# Side-chain swaps in a nanobody against a DUF1844 protein

The target was a DUF1844 domain-containing protein from the Bacteroidota/Chlorobiota group.

Target sequence: MSSQSTLNYGNDSPTIPETTMTDSEKHQILFAQLIASLHAGALQQMGKVKNPQTDAVERNLEQAEFTIDMIDMLAEKTKGNITPEEEKLLSTMVRELKLNYVDEKSKDQKPQ

Starting nanobody, numbered sequentially rather than by an antibody scheme: EVQLVESGGGLVQAGGSLRLSCVASGIGKLGFLAAWYRQPPGNERDWVATIILDIELYADSVKGRFTVSRDNAKNTLYLQMNSLEPEDTATYYCWDFYRGIWGQGTLVTVSS

This is the structural model for those sequences.
């Protein structure tokens, strides 16, 4: 029938492990996963990473620029409402992607 | 086929240390967002630490005691666990965002 522990001291029990994420931890992970997905998408669109579905590398620099703009937009809309670590993640990611985009675009504008 | 293989788990006394490793095998490499989770006995799987690009994120319960790192040359994700407590007893899993896959897990038991 009920075999659950009936003892609950409310708080301060060092022997009862807490196994669920806090909302803050959950949101940090969800945010990182969202940004990681957009980052991977932009890299694929610039031809830096193959599609994992076994397709050949396929470039679409217009789509890549749009994806990078979305990350930039997220950085702006979240300003003041994210952790310093999350801010560093976004700024690092945007800078890296923009450098890659300029490099790829220069290959298309001059002799191939 | 790509697999994640954790290792380094075992029995350790409270206050001790362990280093876990996660190696991506087969054709492929760890994604740029990789994480450690753990599942204490009889409980849900809970987030421990994430490394994305070079930014380290930690659950509050392990901050200051655990360190996540990556060695790209060895295609390996590490979790250095110091000052272990009995509440750290769990099966530890690595997770690779790029492929959406989990490892098999490695058991860590911390005795007092």
């Amino acid at each position: 029938m009920s075999s659950q522990s009936t003892l609950n001291y409310g708080n301060d029990s060092p022997t009862i492990p807490e196994t669920t994420m806090t909302d803050s931890e959950k949101h940090q992970i969800l945010f990182a996963q969202l940004i990681a997905s957009l980052h991977a998408g932009a890299l694929q669109q610039m031809g830096k990473v193959k599609n994992p579905q076994t397709d050949a590398v396929e470039r679409n620099l217009e789509q890549a620029e749009f994806t990078i703009d979305m990350i930039d937009m997220l950085a702006e809309k979240t300003k003041g409402n994210i952790t310093p670590e999350e801010e560093k993640l976004l700024s690092t990611m945007v800078r890296e992607l923009k450098l890659n985009y300029v490099d790829e675009k220069s290959k298309d504008q001059k002799p191939q | 086929e790509v697999q994640l293989v954790e290792s380094g788990g075992g029995l350790v006394q409270a206050g001790g240390s362990l280093r876990l490793s996660c190696v991506a095998s087969g054709i492929g490499k760890l994604g740029f967002l990789a994480a450690w989770y753990r599942q204490p006995p009889g409980n849900e799987r809970d987030w421990v630490a994430t490394i994305i690009l070079d930014i380290e994120l930690y659950a509050d319960s392990v901050k200051g005691r655990f360190t996540v790192s990556r060695d790209n040359a060895k295609n390996t994700l590490y979790l250095q666990m110091n000052s272990l407590e009995p509440e750290d007893t769990a099966t530890y899993y690595c997770w690779d965002f790029y492929r959406g896959i989990w490892g098999q897990g490695t058991l860590v038991t911390v005795s007092s």

All structures and effects described here came from computation, and none was measured in an experiment.

## 1. F32Y

The swap F32Y, in the nanobody's CDR1, left predicted binding essentially unchanged. F32 had rested against target A36 and H39. The tyrosine hydrogen-bonded to target H39 and reached L43 but left A36. Elsewhere, binder I52 gained target M93, while binder W95 lost target Q33. Gains and losses may have cancelled, and the starting design remained the current lead.

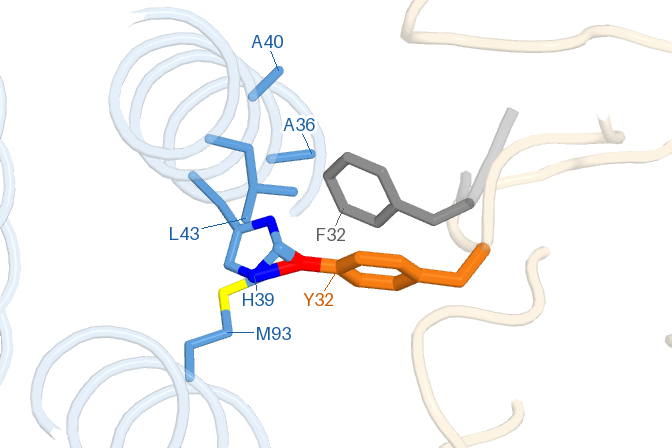
F32Y, with the old side chain in gray, the new one in orange and target A36, H39, A40, L43 and M93 in blue. Here and below, any dashes link polar atoms that lie close in one sampled model; a bond that most other predictions lack is treated as absent in the text.

## 2. F32I

With F32I, predicted affinity rose sharply. Isoleucine touched the same target residues as the ring had, A36 and H39, while binder I52 gained target A32 and binder I55 gained target E85. A compact, branched side chain may have fitted this helix better and let CDR2 settle closer. This mutant became the current lead.

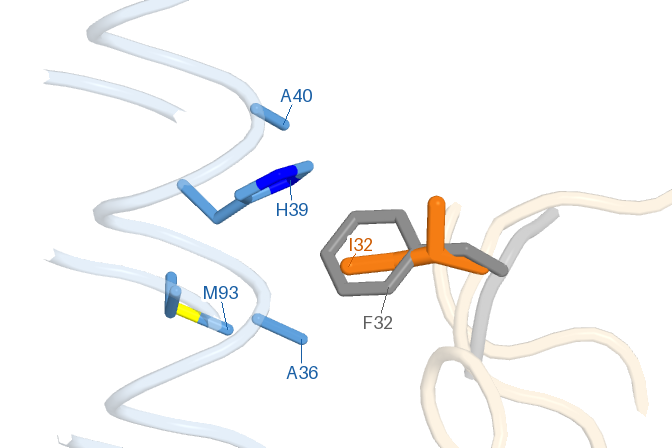
F32I beside target A36, H39, A40 and M93.

## 3. I32N

I32N was computed to be strongly unfavorable. Isoleucine had covered target A36 and H39, but the mutant could not be placed reliably on the target. Asparagine is similar in size yet polar, and burying its amide against an alanine would plausibly be costly.

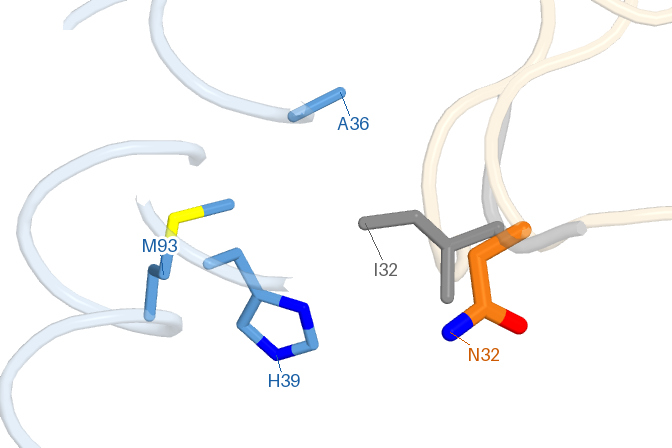
I32N laid onto the earlier design's pose, near target A36, H39 and M93.

## 4. I52V and F97Y

Pairing I52V in CDR2 with F97Y in CDR3 reduced predicted binding. The shorter valine kept target L89 but lost A32 and A36. The nanobody shifted, and its residue 97 traded target A36 and S37 for I29 while keeping Q33. Binder W95 moved from target Q33 to T15, and binder Y37 met target P17. This mutant alone could not show which swap was responsible.

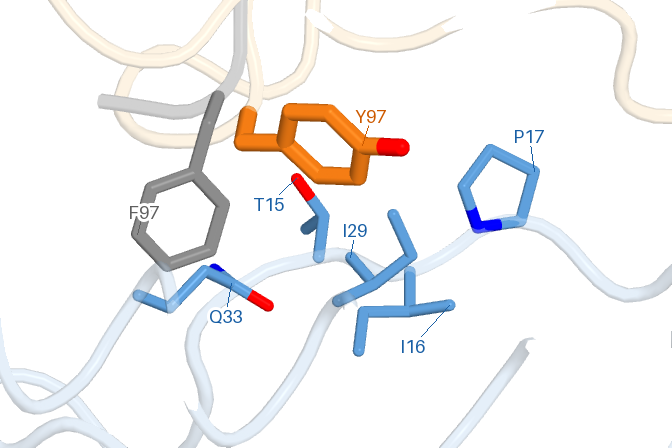
F97Y with the old binder laid onto the new pose, near target T15, I16, P17, I29 and Q33.

## 5. L53Y and F97L

The calculation heavily disfavored L53Y in CDR2 combined with F97L. Binder L53 had touched only target M93, whereas tyrosine also lay against L89, T92 and E96 and hydrogen-bonded to H39 and E96. Leucine at binder position 97 kept target A36 but gave up Q33 and S37. Losing that ring may have outweighed the new contacts, or the tyrosine may have carried its own cost.

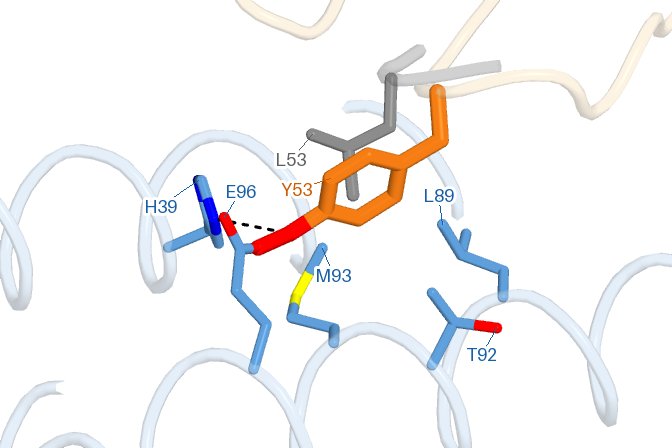
L53Y among target H39, L89, T92, M93 and E96.

## 6. I52Y and A59H

Two CDR2 swaps, I52Y and A59H, made predicted affinity fall steeply. Binder I52 had nestled among target A32, A36 and L89, while binder A59 only grazed target E25. No dependable binding arrangement emerged for the mutant. Both swaps added bulk, so crowding was one possible cause.

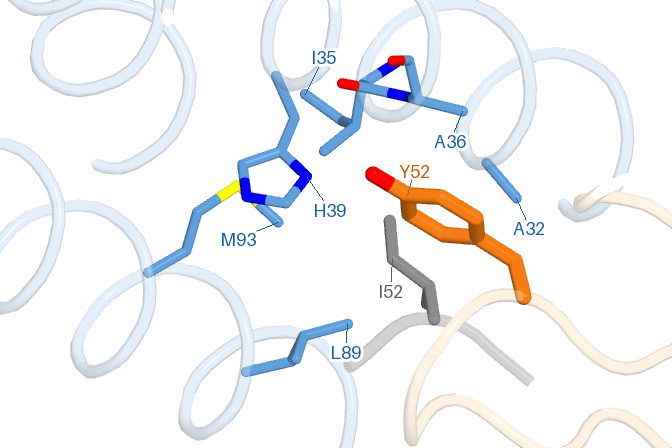
I52Y with target A32, I35, A36, H39, L89 and M93.

## 7. I32L

The I32L mutant underperformed the current lead in silico. Leucine held on to target H39 but lost A36, and binder I52 exchanged target A32 for M93. Leucine and isoleucine are equal in size and similarly hydrophobic, so shape probably mattered: isoleucine branches closer to the backbone.

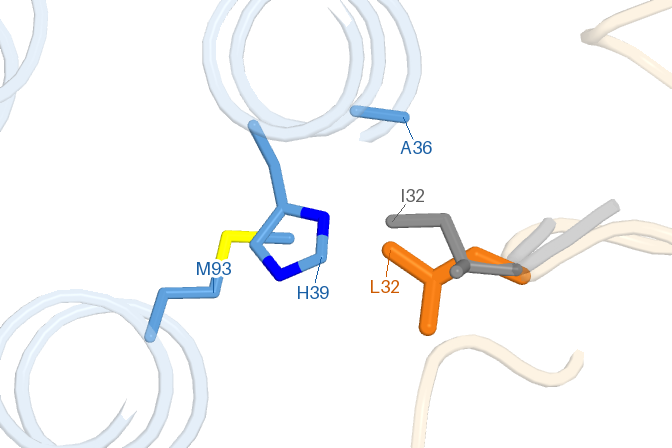
I32L next to target A36, H39 and M93.

## 8. F97S

Predicted binding was greatly reduced by F97S. The phenyl ring had spanned target Q33, A36 and S37, whereas serine found no lasting partner. The nanobody shifted, bringing its Y37 against target P17. As a lone swap, this suggested that the broad ring helped seat CDR3 on the helix.

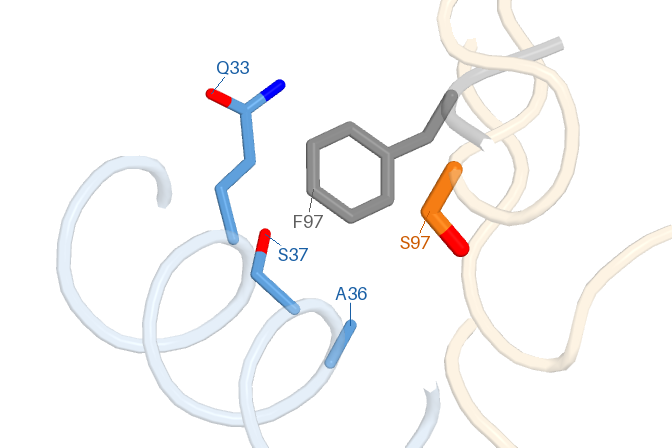
F97S alongside target Q33, A36 and S37.

## 9. I52Y and I55V

Together, I52Y and I55V in CDR2 were computed to be highly unfavorable. The tyrosine kept target A36 and L89 but traded A32 for H39, and the valine kept target K88 and L89 but lost E85. The nanobody moved, and its I32 came off target A36. Tyrosine may have intruded on the patch used by I32, although the shorter valine could also have contributed.

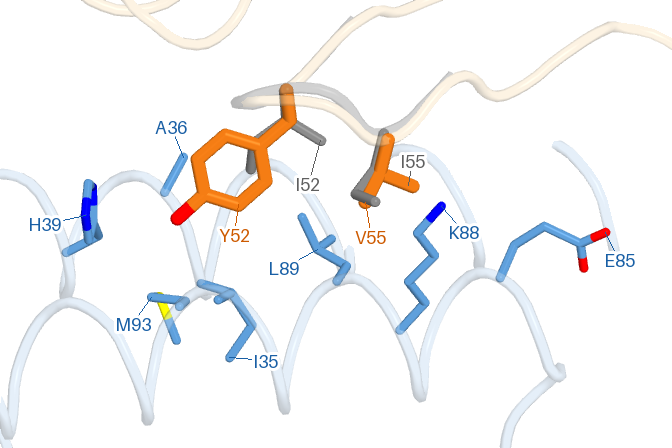
I52Y and I55V with target I35, A36, H39, E85, K88, L89 and M93.

## 10. L57I and Y98W

Predicted affinity fell a long way with L57I in CDR2 and Y98W in CDR3. In the current lead, binder L57 had brushed target Q28, A32 and E85, and binder Y98 had leaned on target A40. The mutant's placement was too uncertain for contacts to explain the loss.

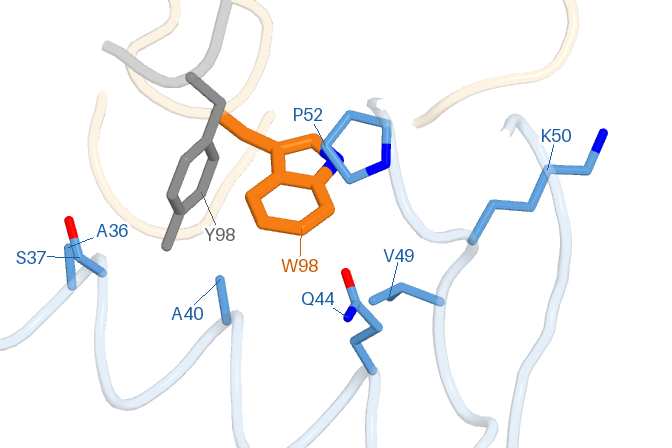
Y98W near target A36, S37, A40, Q44, V49, K50 and P52.

## 11. L33I and A59H

A mutant carrying L33I in CDR1 and A59H underperformed by a wide margin in silico. Binder L33 had sat against target A32, Q33 and A36, with binder A59 at the fringe near target E25. No trustworthy pose was found. Both mutants containing A59H had now behaved this way, but each carried another swap at a well-packed position.

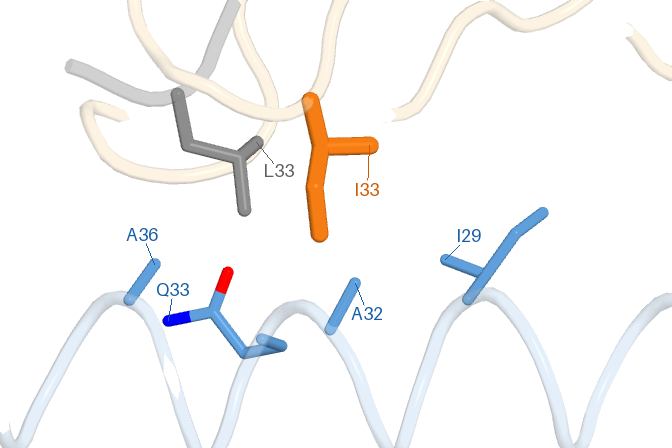
L33I beside target I29, A32, Q33 and A36.

## 12. I55L and W95F

I55L, together with W95F in CDR3, was disfavored by the calculation. Leucine retained target E85 and L89 but lost K88. The smaller ring left target Q33 and only skimmed P14, T15 and P17. As the nanobody shifted, its Y37, T50 and L57 picked up target P17, I29 and Q28, respectively. These contacts apparently did not make up for the original fit.

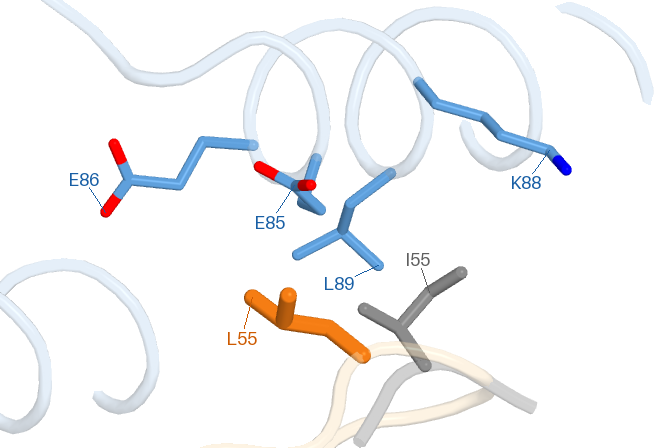
I55L with target E85, E86, K88 and L89.

## 13. L33I and Y98E

Combining L33I with Y98E severely reduced predicted binding. Binder residue 33 lost target A32, and the glutamate made no stable contact to replace the tyrosine's with target A40. In the altered pose, binder I32, I55 and W95 lost target H39, E85 and Q33, respectively. Changed branching at position 33 may have disturbed the packing, but its effect could not be separated from that of the new charge.

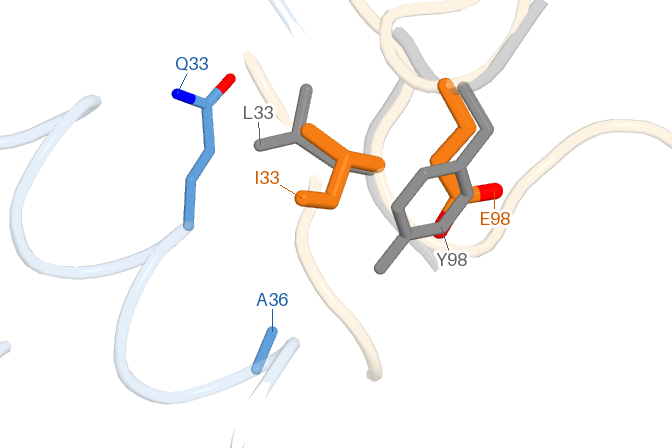
L33I and Y98E with the old binder laid onto the new pose, near target Q33 and A36.

## 14. G100Q

G100Q in CDR3 improved predicted binding. Neither glycine nor glutamine touched the target consistently, so contacts did not explain the gain. Replacing a flexible glycine might have steadied the loop. This mutant, carrying F32I and G100Q, became the current lead.

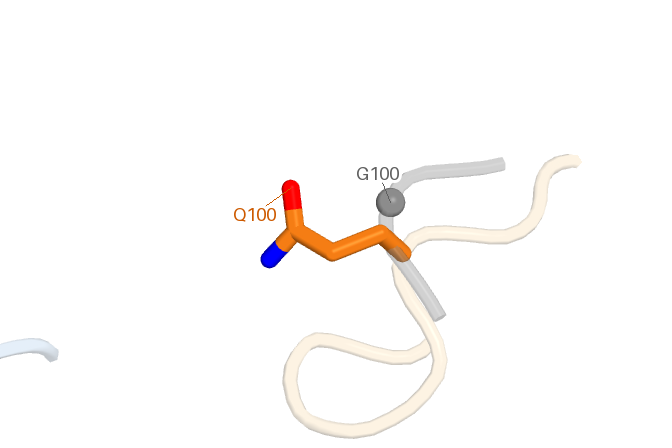
G100Q, with no target residue close enough to be drawn.

## 15. I52V

On its own, I52V left predicted affinity about level with the current lead and was not carried forward. Valine again kept target L89 and lost A32 and A36, so those two contacts appeared dispensable at this position. That pointed to F97Y as the likelier liability in mutant 4, although that mutant lacked G100Q.

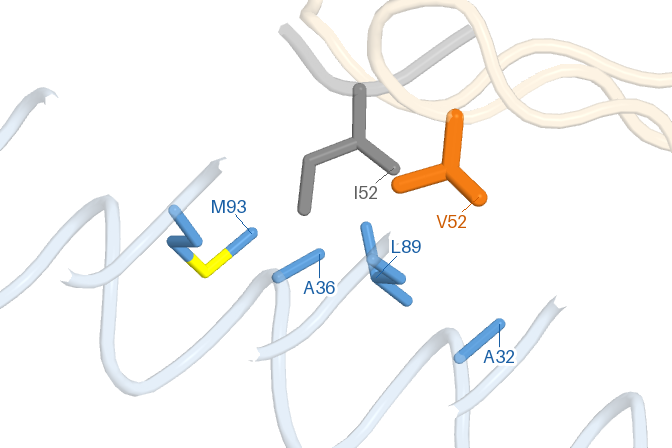
I52V among target A32, A36, L89 and M93.

## 16. K29E and Y98S

K29E in CDR1 and Y98S in CDR3 were jointly favored by the calculation, and both were kept. Binder residue 29 had no persistent target contact before or after, and serine gave up the tyrosine's contact with target A40. The contacts therefore offered no explanation. Altered charge or loop behavior might have helped, but neither swap could be credited alone.

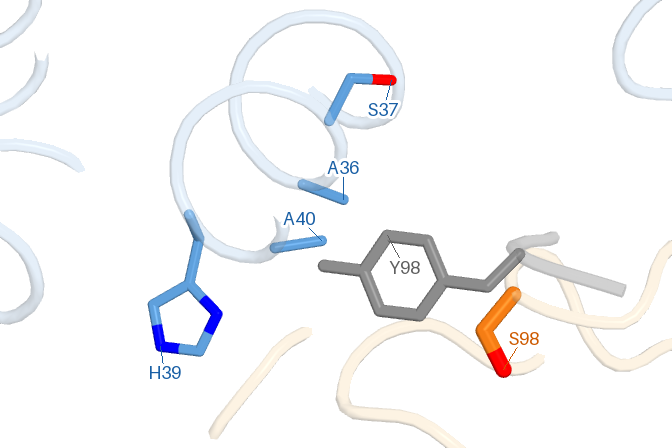
Y98S near target A36, S37, H39 and A40.

## The final design and what the predictions favor

The best design carried K29E, F32I, Y98S and G100Q. It far outperformed the starting nanobody in silico, and its interface was predicted with moderate confidence.

Final sequence: EVQLVESGGGLVQAGGSLRLSCVASGIGELGILAAWYRQPPGNERDWVATIILDIELYADSVKGRFTVSRDNAKNTLYLQMNSLEPEDTATYYCWDFSRQIWGQGTLVTVSS

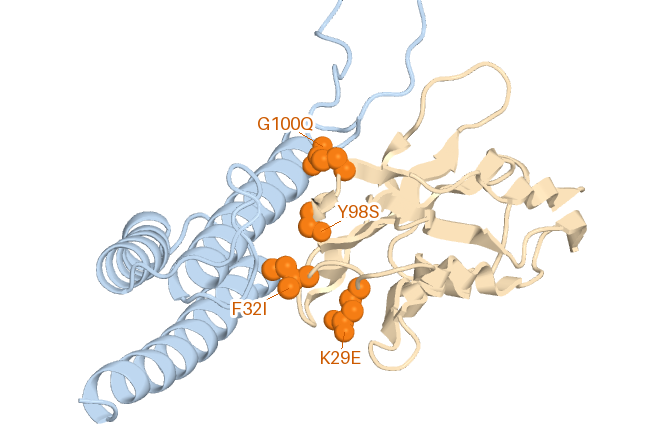
The final complex, with the target in pale blue, the binder in pale orange and side chains that differ from the start as orange spheres.

The predictions favored a largely hydrophobic surface fitted to two helical stretches of the target. Binder I32, L33, W95 and F97 covered the stretch from target A32 to H39. Binder L53, I55 and L57 covered the stretch from target E85 to M93, and binder I52 bridged the two. In the framework, W47 lay against target M21, E25 and I29, W102 touched target M1, and D60 made a backbone hydrogen bond to target E25 despite their like charges. None of those framework positions was varied.

The clearest computed preferences in the binder were isoleucine at 32, ahead of aromatic rings, leucine and asparagine, and phenylalanine at 97, where every mutant with a replacement lost ground. Position 52 accepted either isoleucine or valine. Outside the contact surface, the calculation favored glutamine at 100 and the pairing of glutamate at 29 with serine at 98.

The predictions argued against small polar side chains at 32 and 97. Less firmly, because these swaps appeared only in pairs, they also argued against tyrosine at 52, isoleucine at 33, histidine at 59 and replacing I55 or W95. Overall, they favored side chains shaped to preserve the fit around target A36 over ones that merely added contacts.